# A nanobody on the strand surface of an Aurantimonas PilZ domain

The nanobody covered a surface made mostly of β-strands on a PilZ domain-containing protein from Aurantimonas. An exposed tryptophan and a valine gave this surface a hydrophobic centre, with arginines, a lysine and an aspartate around it. All structures and binding effects described here were predicted by models, and none should be taken as an experimental result.

Target sequence: MTMHSTSPRAENRMVPRRRTRIQPVKIVTLERTFLEDGTAIDRSSKGARIGRYAARRLPAQIELFDEVDRTFQAGTLVWTRGLQIGLRFTGPVIAANRAEILRLTGRYYAIAD

Starting nanobody sequence: DVQLVESGGGLVQPGGSLRLSCAASGRPFSSLSFGWFRQAPGKAREFVVAILPDGDTLDAVSLEGRFTISRDNAKNTVYLQINSLRPEDTAVYYCASKDPSGGILEILFQENLYWGQGTLVTVSS

Predicted complex (target, then binder):
């Protein structure tokens, strides 16, 4: 789903959970090193159900990078169901800084920071 | 309301196996999701495994697949098979149920679930 052609950010915030039934995310380490892409199938303030594209092992604790809001949130993996995982959030939502956004959203671009 | 009664707990040796049972009543069994949780002394209650009405399971990442849930719709009973028991598996094991109206994330939050009274499993040499 392409999220960048929509109206100003206010509309996206008003319907984030219902309109983000399929939301692009990145799974990163607690040090914010990229691990893999994923999709948020279901999300609330307390946790998320994430669809994955690979079955490789993940650390028990990760951060979820929201590609639309450009935020990180730490969480613990609780359960698996095939290529889906259940994540319980363990920390606050933290806005990504410019260097982090450039590094994660433009993987093939050169990043000074 | 859903009523849940666990049984089958007891003392087992490390490396052994145990099967817990959870009898359910009060609502149509085949429409419910069921889960097993456990609470070790001094620790928070944690998710072990769940089974959905369609038979799909949710498996706790931390438990390395040693726990298998199953359901028998004819007997209105859910089972937990525990293999390769370790001393750290010592806990009170709780059966829980979720009706179809809520989201799967409620299992993560341990919210809006019906709970049994628990059955004690002790793993000791």
């Amino acid at each position: 789903m392409t999220m960048h052609s929509t109206s100003p950010r206010a509309e996206n915030r008003m319907v984030p959970r219902r309109r983000t039934r399929i939301q692009p995310v990145k799974i990163v380490t607690l040090e914010r090193t990229f691990l893999e892409d994923g999709t948020a199938i279901d999300r609330s303030s307390k946790g998320a159900r994430i669809g994955r594209y690979a079955a490789r092992r993940l650390p028990a604790q990760i951060e979820l990078f929201d590609e639309v809001d450009r935020t990180f949130q730490a969480g613990t993996l609780v359960w698996t169901r095939g290529l889906q995982i259940g994540l319980r959030f363990t920390g606050p939502v933290i806005a990504a800084n410019r260097a982090e956004i450039l590094r994660l959203t433009g993987r093939y671009y050169a990043i000074a920071d | 309301d859903v009523q849940l009664v666990e049984s089958g707990g007891g003392l087992v040796q490390p490396g052994g196996s145990l099967r817990l049972s959870c009898a359910a009543s009060g609502r149509p069994f085949s429409s419910l999701s069921f889960g097993w949780f456990r609470q070790a002394p001094g620790k928070a209650r944690e998710f072990v495994v769940a089974i959905l009405p369609d038979g799909d399971t949710l498996d706790a990442v931390s438990l390395e697949g040693r726990f298998t849930i199953s359901r028998d719709n004819a007997k209105n009973t859910v089972y937990l098979q525990i293999n390769s028991l370790r001393p750290e598996d010592t806990a009170v094991y709780y059966c829980a149920s979720k009706d179809p109206s809520g989201g799967i994330l409620e299992i993560l939050f341990q919210e809006n679930l019906y709970w049994g009274q628990g059955t004690l499993v002790t793993v000791s040499s």

Residues are numbered sequentially along each chain, not by an antibody scheme. Each round made one substitution in the parent, meaning the best nanobody so far, and was compared with that parent.

## CDR2 along the target strand

Round 1 made D59W in CDR2, where the backbone of Asp59 had hydrogen-bonded to the backbone of target Thr80. Predicted affinity fell. The variant could not be placed on the target with confidence, so its contacts were unknown. A backbone bond needs no particular side chain, but a bulky indole may have disturbed the geometry that allowed it.

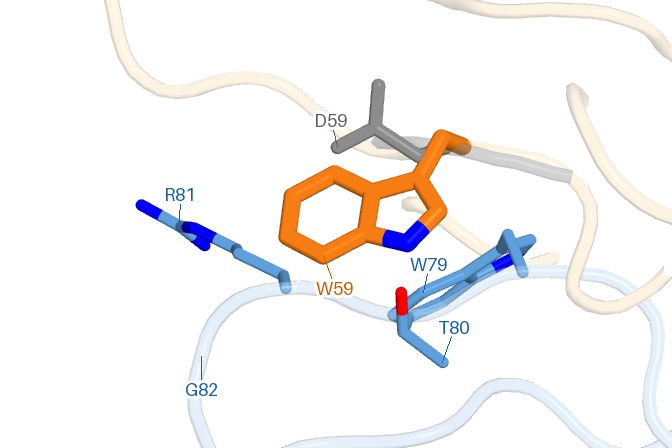
D59W laid onto the parent's pose near target Trp79, Thr80, Arg81 and Gly82, with the old side chain gray, the new one orange and target residues blue. In every panel, a dashed line is a polar contact in that particular model; the description keeps to bonds found in a majority of the models.

Round 2 tried L58I at the neighbouring Leu58, which had packed against target Trp79 and Arg81. The modelled interaction got weaker, and again no reliable binding pose emerged. Isoleucine is as large as leucine but branches closer to the backbone, a shape that may have fitted poorly here.

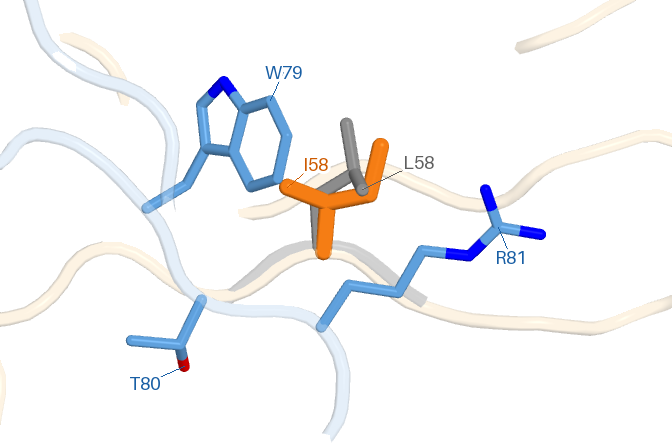
L58I laid onto the parent's pose, with target Trp79, Thr80 and Arg81.

## CDR3 and CDR2 at the charged rim

In round 3, G103S added a side chain to a CDR3 glycine that had made no lasting contact with the target. Predicted affinity rose, and the variant became the parent. Ser103 formed a hydrogen bond to target Asp42. A small hydroxyl is a natural partner for a carboxylate, and replacing glycine may also have steadied the loop.

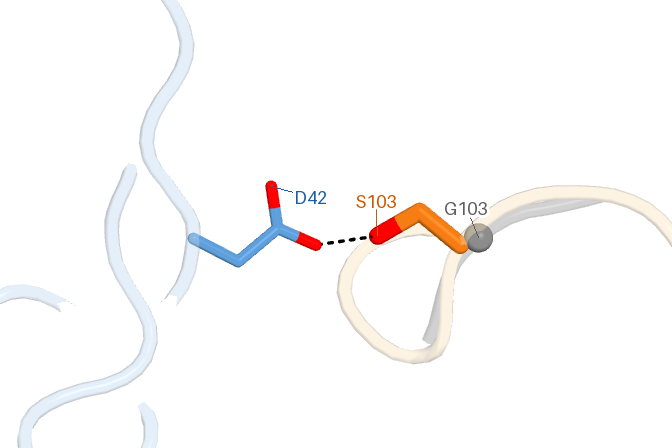
G103S with target Asp42.

Round 4 brought D56N to CDR2, where Asp56 had both packed against target Arg81 and formed a salt bridge with it. The modelled interaction got weaker. Asn56 kept the packing without the salt bridge, and binder Ile104 lost contact with target Trp79. Because asparagine is nearly the same shape as aspartate, the missing charge was the likely cause.

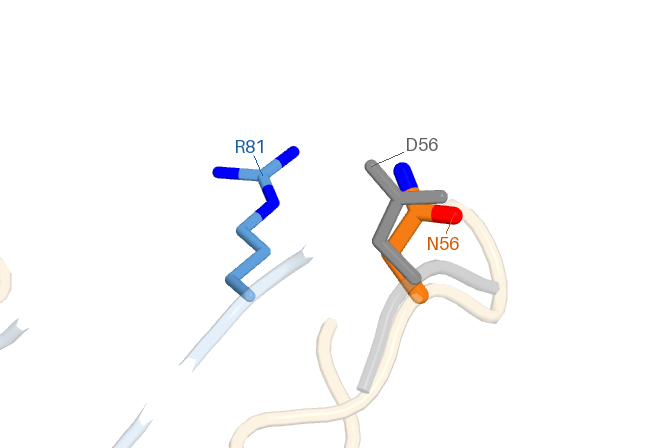
D56N with target Arg81.

D56W, in round 5, put a large aromatic ring in place of the same salt-bridging aspartate. Predicted affinity fell sharply, and the pose was too uncertain to assign contacts. Tryptophan can stack on arginine, but here it apparently could not stand in for a compact acid.

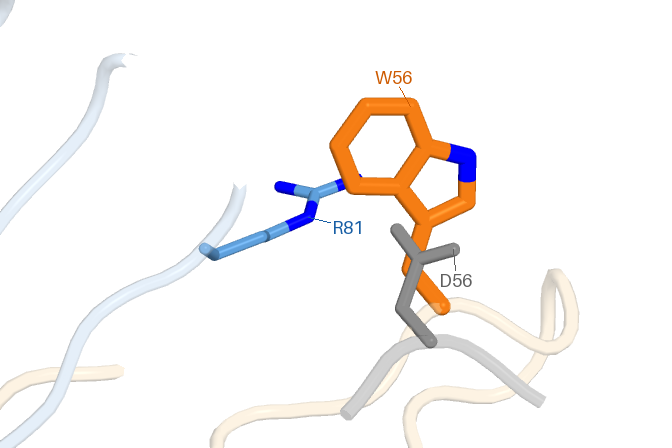
D56W with target Arg81.

Round 6 returned to CDR3 with F109I. Phe109 had rested against target Lys46 and Gly47. The modelled interaction got stronger, and Ile109 was carried forward alongside Ser103. It touched Lys46 but no longer Gly47, while binder Leu108 gained a contact with target Leu87. Removing the ring may have let this stretch of the loop settle more comfortably on the strands.

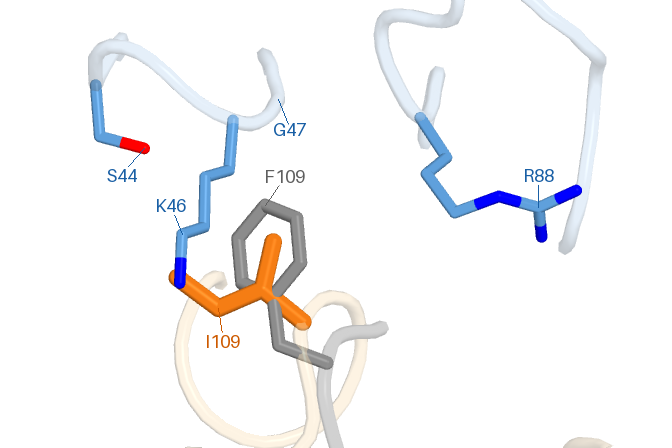
F109I with target Ser44, Lys46, Gly47 and Arg88.

Round 7 tested D56L, with Asp56 still salt-bridged to target Arg81 in the new parent. There was a steep fall in predicted affinity. Leu56 packed against the arginine but could not pair with its charge. All three replacements at this position had removed the acid and lost ground, with the two hydrophobic ones faring worst, which suggested that both charge and polarity mattered.

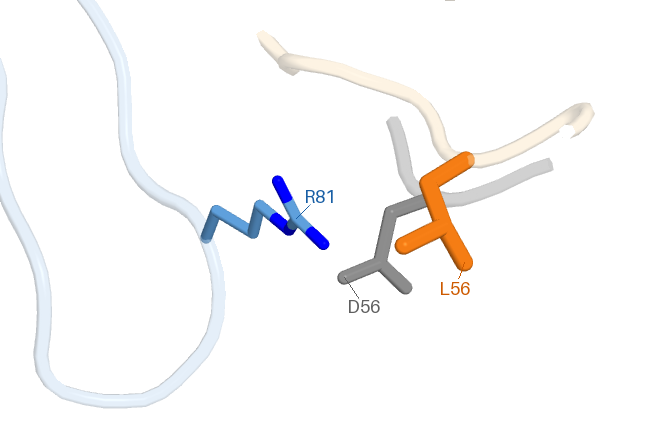
D56L with target Arg81.

## CDR3 across the strands

Round 8 made L105N. In the parent, Leu105 lay against target Asp42, Arg43, Gly47 and Ala48. The modelled interaction became much weaker. Asn105 only grazed Asp42, Ser44, Gly47, Ala48 and Arg49 of the target. Despite the charged residues nearby, this spot seemed to need a nonpolar side chain that could lie closely over the small glycine and alanine.

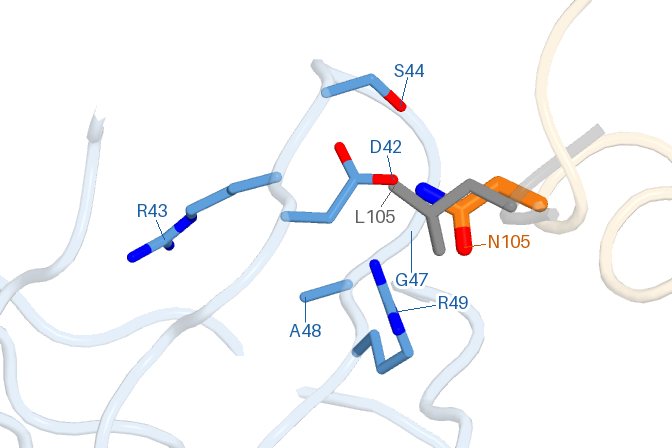
L105N with target Asp42, Arg43, Ser44, Gly47, Ala48 and Arg49.

In round 9, L108A shortened a leucine that had packed against target Val78, Trp79, Gly86 and Leu87. Predicted affinity rose by a large margin, and Ala108 joined Ser103 and Ile109 in the parent. The alanine still reached Val78, Trp79 and Gly86, giving up only Leu87, and binder Ile109 gained packing against target Arg88. Leucine had probably been too large for the space, so a methyl group could keep the central contacts while letting the loop sit better.

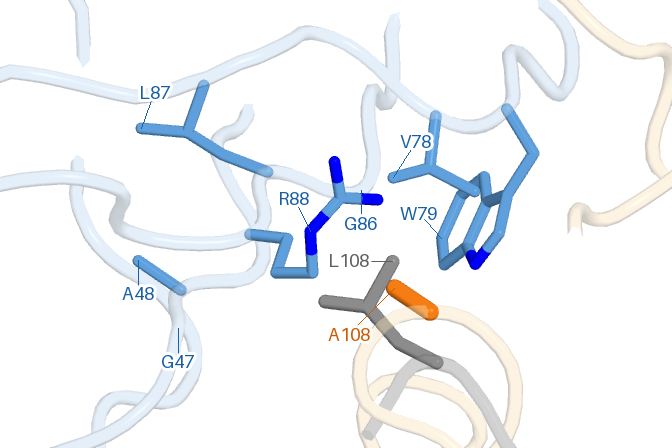
L108A with target Gly47, Ala48, Val78, Trp79, Gly86, Leu87 and Arg88.

Round 10 introduced I104P, where Ile104 had been in contact with target Arg49 and Trp79. The modelled interaction stayed about the same, so the parent was retained. Pro104 preserved both contacts and added a backbone hydrogen bond to Trp79, but binder Ala108 lost its packing on that tryptophan. The gain and the loss may have offset each other.

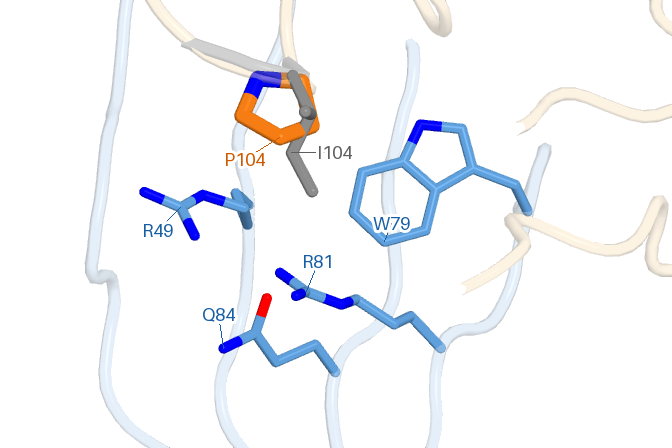
I104P with target Arg49, Trp79, Arg81 and Gln84.

G102L followed in round 11, at a glycine with no consistent target contact. Predicted affinity was essentially unchanged, and the substitution was not kept. Leu102 found no stable partner either, so the added hydrophobic surface probably had nothing to bury itself against.

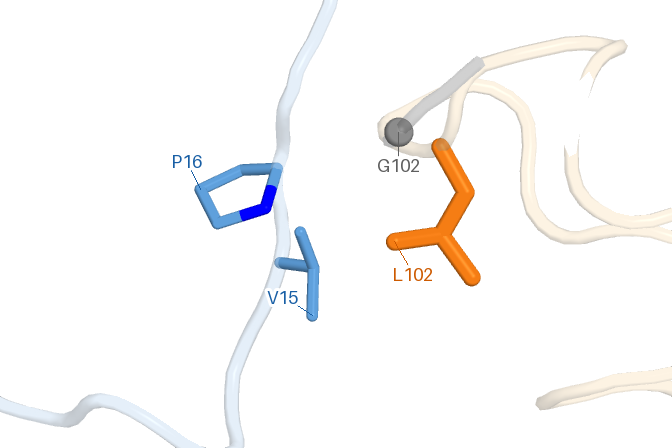
G102L with the old binder laid onto the new pose, showing target Val15 and Pro16.

Round 12 made S103I, replacing the serine that had hydrogen-bonded to target Asp42. The modelled interaction got far weaker. Ile103 made no steady contact, and the interface shifted elsewhere. Binder Ile104 gained a backbone hydrogen bond to target Trp79, and binder Ile107 packed against the same residue. Three binder–target pairs were lost: Asp54 with Arg81, Ala108 with Trp79, and Ile109 with Arg88. Taken with the earlier glycine, this suggested that position 103 benefited from a hydroxyl and had little tolerance for branched hydrophobic bulk.

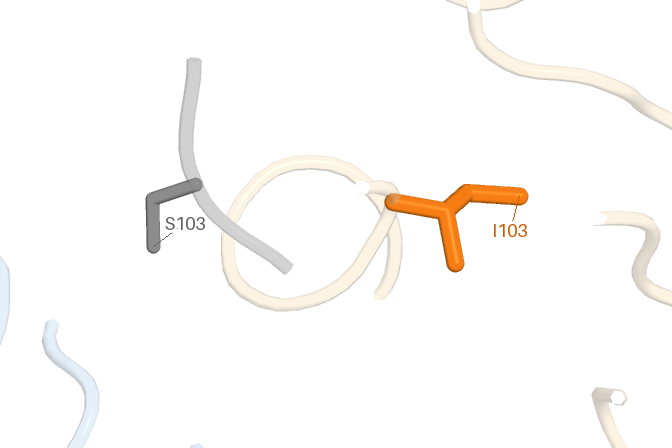
S103I with the old binder laid onto the new pose and no target residue near enough to be drawn.

In round 13, E106D shortened an acidic side chain that had no persistent contact with the target. Predicted affinity held roughly level, and the parent kept Glu106. Asp106 likewise stayed unpaired, consistent with a conservative change at a position that contributed little directly.

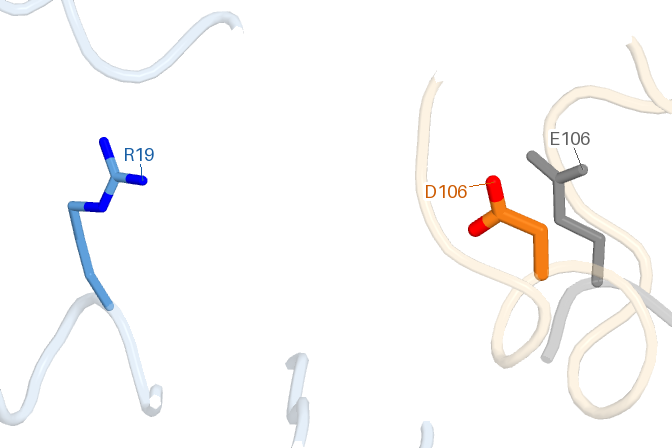
E106D with target Arg19.

## Around target Arg81 and Trp79

Round 14 tried L52I in CDR2, where Leu52 packed against target Arg81 in the parent. The modelled interaction was little changed, and Leu52 was retained. Ile52 made the same contact, so either aliphatic shape appeared able to support the arginine side chain.

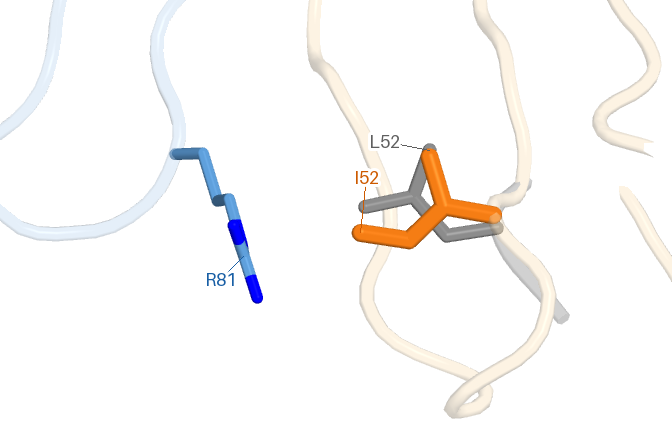
L52I with target Arg81.

With L52W, round 15 enlarged that same neighbour of target Arg81. Predicted affinity fell. Trp52 made only glancing contact with the arginine. The binder lost the salt bridge from Asp54 to target Arg81, the backbone bond from Asp59 to target Thr80, and the packing of Val61 on target Leu77. In CDR3, Ile107 picked up target Trp79 and Ile109 picked up target Gly47. The indole had probably pushed CDR2 away from the strand, at a cost those gains did not cover.

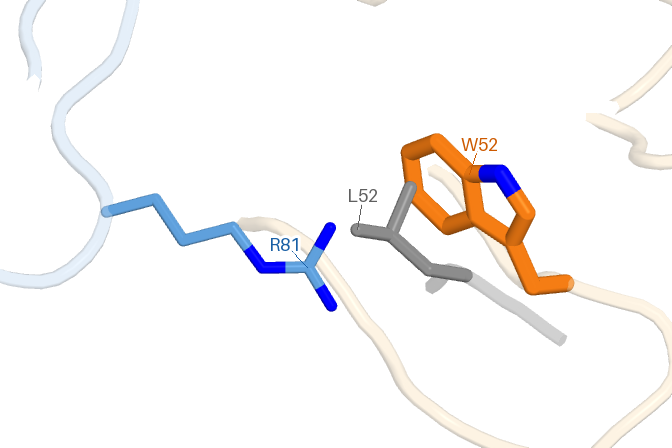
L52W with target Arg81.

Round 16 made I107S in CDR3, at an isoleucine that had only brushed target Trp79. The modelled interaction weakened greatly. Ser107 brushed the tryptophan too, so the contacts did not explain the result. One possibility was that Ile107 helped hold the loop in shape through packing within the nanobody.

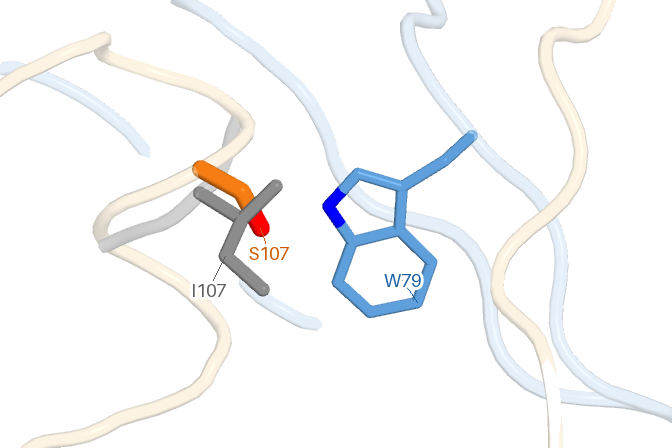
I107S with target Trp79.

L52F, in round 17, placed a phenyl ring where Leu52 had met target Arg81. Predicted affinity dropped. Phe52 still packed on the arginine, and binder Ile104 gained a backbone hydrogen bond to target Trp79. However, the binder–target pairs Asp54–Arg81, Asp59–Thr80 and Ala108–Trp79 were lost. Both aromatic residues at position 52 had broken the backbone bond to Thr80, pointing to a size limit that leucine and isoleucine respected.

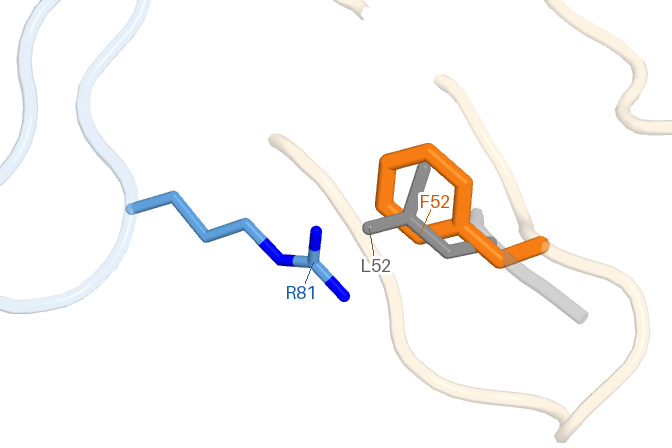
L52F with target Arg81.

Round 18 tested D54Y, replacing the other CDR2 aspartate that formed a salt bridge with target Arg81. The modelled interaction remained about as strong, and the parent was unchanged. Tyr54 had no regular target contact. This salt bridge therefore seemed dispensable, perhaps because binder Asp56 was still available to the arginine. Its loss alone was unlikely to explain the results with aromatic residues at position 52.

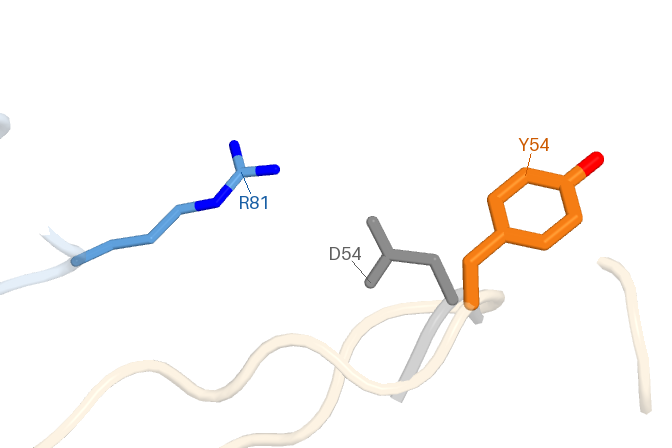
D54Y with target Arg81.

In round 19, L58V shortened the leucine lying against target Trp79 and Arg81. Predicted affinity fell. Val58 still touched both, while target Trp79 gained a hydrogen bond from the backbone of binder Ile104 and packing from binder Ile107. The binder's Asp54 lost target Arg81, and its Ala108 lost Trp79. Valine and isoleucine both branch at the β-carbon, so their shared result suggested that this site preferred leucine's shape.

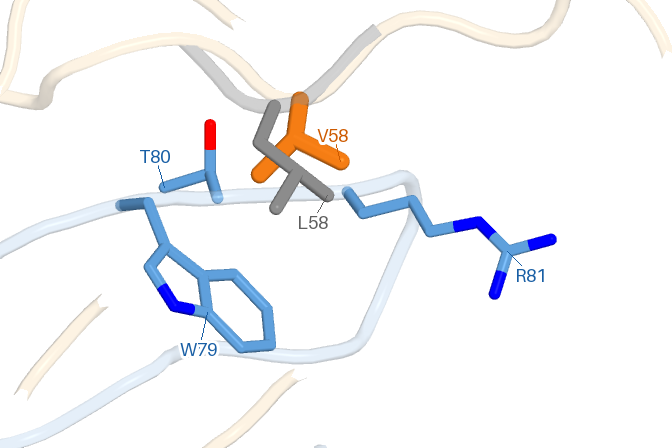
L58V with target Trp79, Thr80 and Arg81.

## The whole interface

The best design overall was the parent established in round 9, G103S/L108A/F109I. Its predicted affinity was far higher than that of the starting nanobody, and its interface was modelled with confidence.

Final nanobody sequence: DVQLVESGGGLVQPGGSLRLSCAASGRPFSSLSFGWFRQAPGKAREFVVAILPDGDTLDAVSLEGRFTISRDNAKNTVYLQINSLRPEDTAVYYCASKDPSGSILEIAIQENLYWGQGTLVTVSS

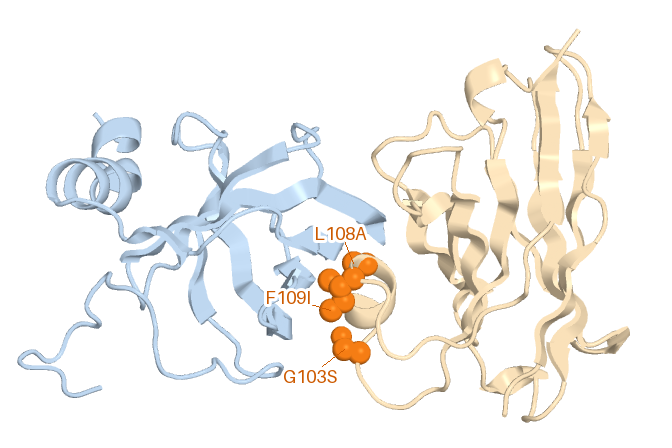
The final complex, with the target pale blue, the binder pale orange and the side chains that differ from the start as orange spheres.

## What the predictions favored on this target

The predictions favored a close, uncrowded hydrophobic fit around target Val78 and Trp79, supplied by binder Phe47, Leu58, Val61, Ile104 and Ala108. Position 108 did much better with alanine than leucine, position 58 preferred leucine to β-branched residues, and position 104 accepted isoleucine or proline. Binder Asp59 and Val61 made backbone hydrogen bonds to target Thr80 and Val78, respectively. Framework residues Phe47 and Val61 were never varied, so their importance rested on contacts alone.

At target Arg81, the models favored an acid at binder position 56 and a medium aliphatic residue at 52, while the acid at 54 was optional. Toward the other rim, they favored a small hydrogen-bond donor at 103 for target Asp42, leucine at 105 over target Gly47 and Ala48, and isoleucine rather than phenylalanine at 109 beside target Lys46 and Arg88. Binder Glu111 formed a salt bridge with Lys46 but was not tested. Positions 102 and 106 were indifferent to the substitutions tried.

The changes to avoid, according to the predictions, were removing the charge at 56, placing aromatic bulk at 52 or 59, putting a large hydrophobic residue at 103, and swapping Leu105 or Ile107 for a small polar one. Ile107 seemed to matter despite its slight contact, and Leu108 was better trimmed despite its extensive packing, so the amount of target a residue touched was a poor guide by itself.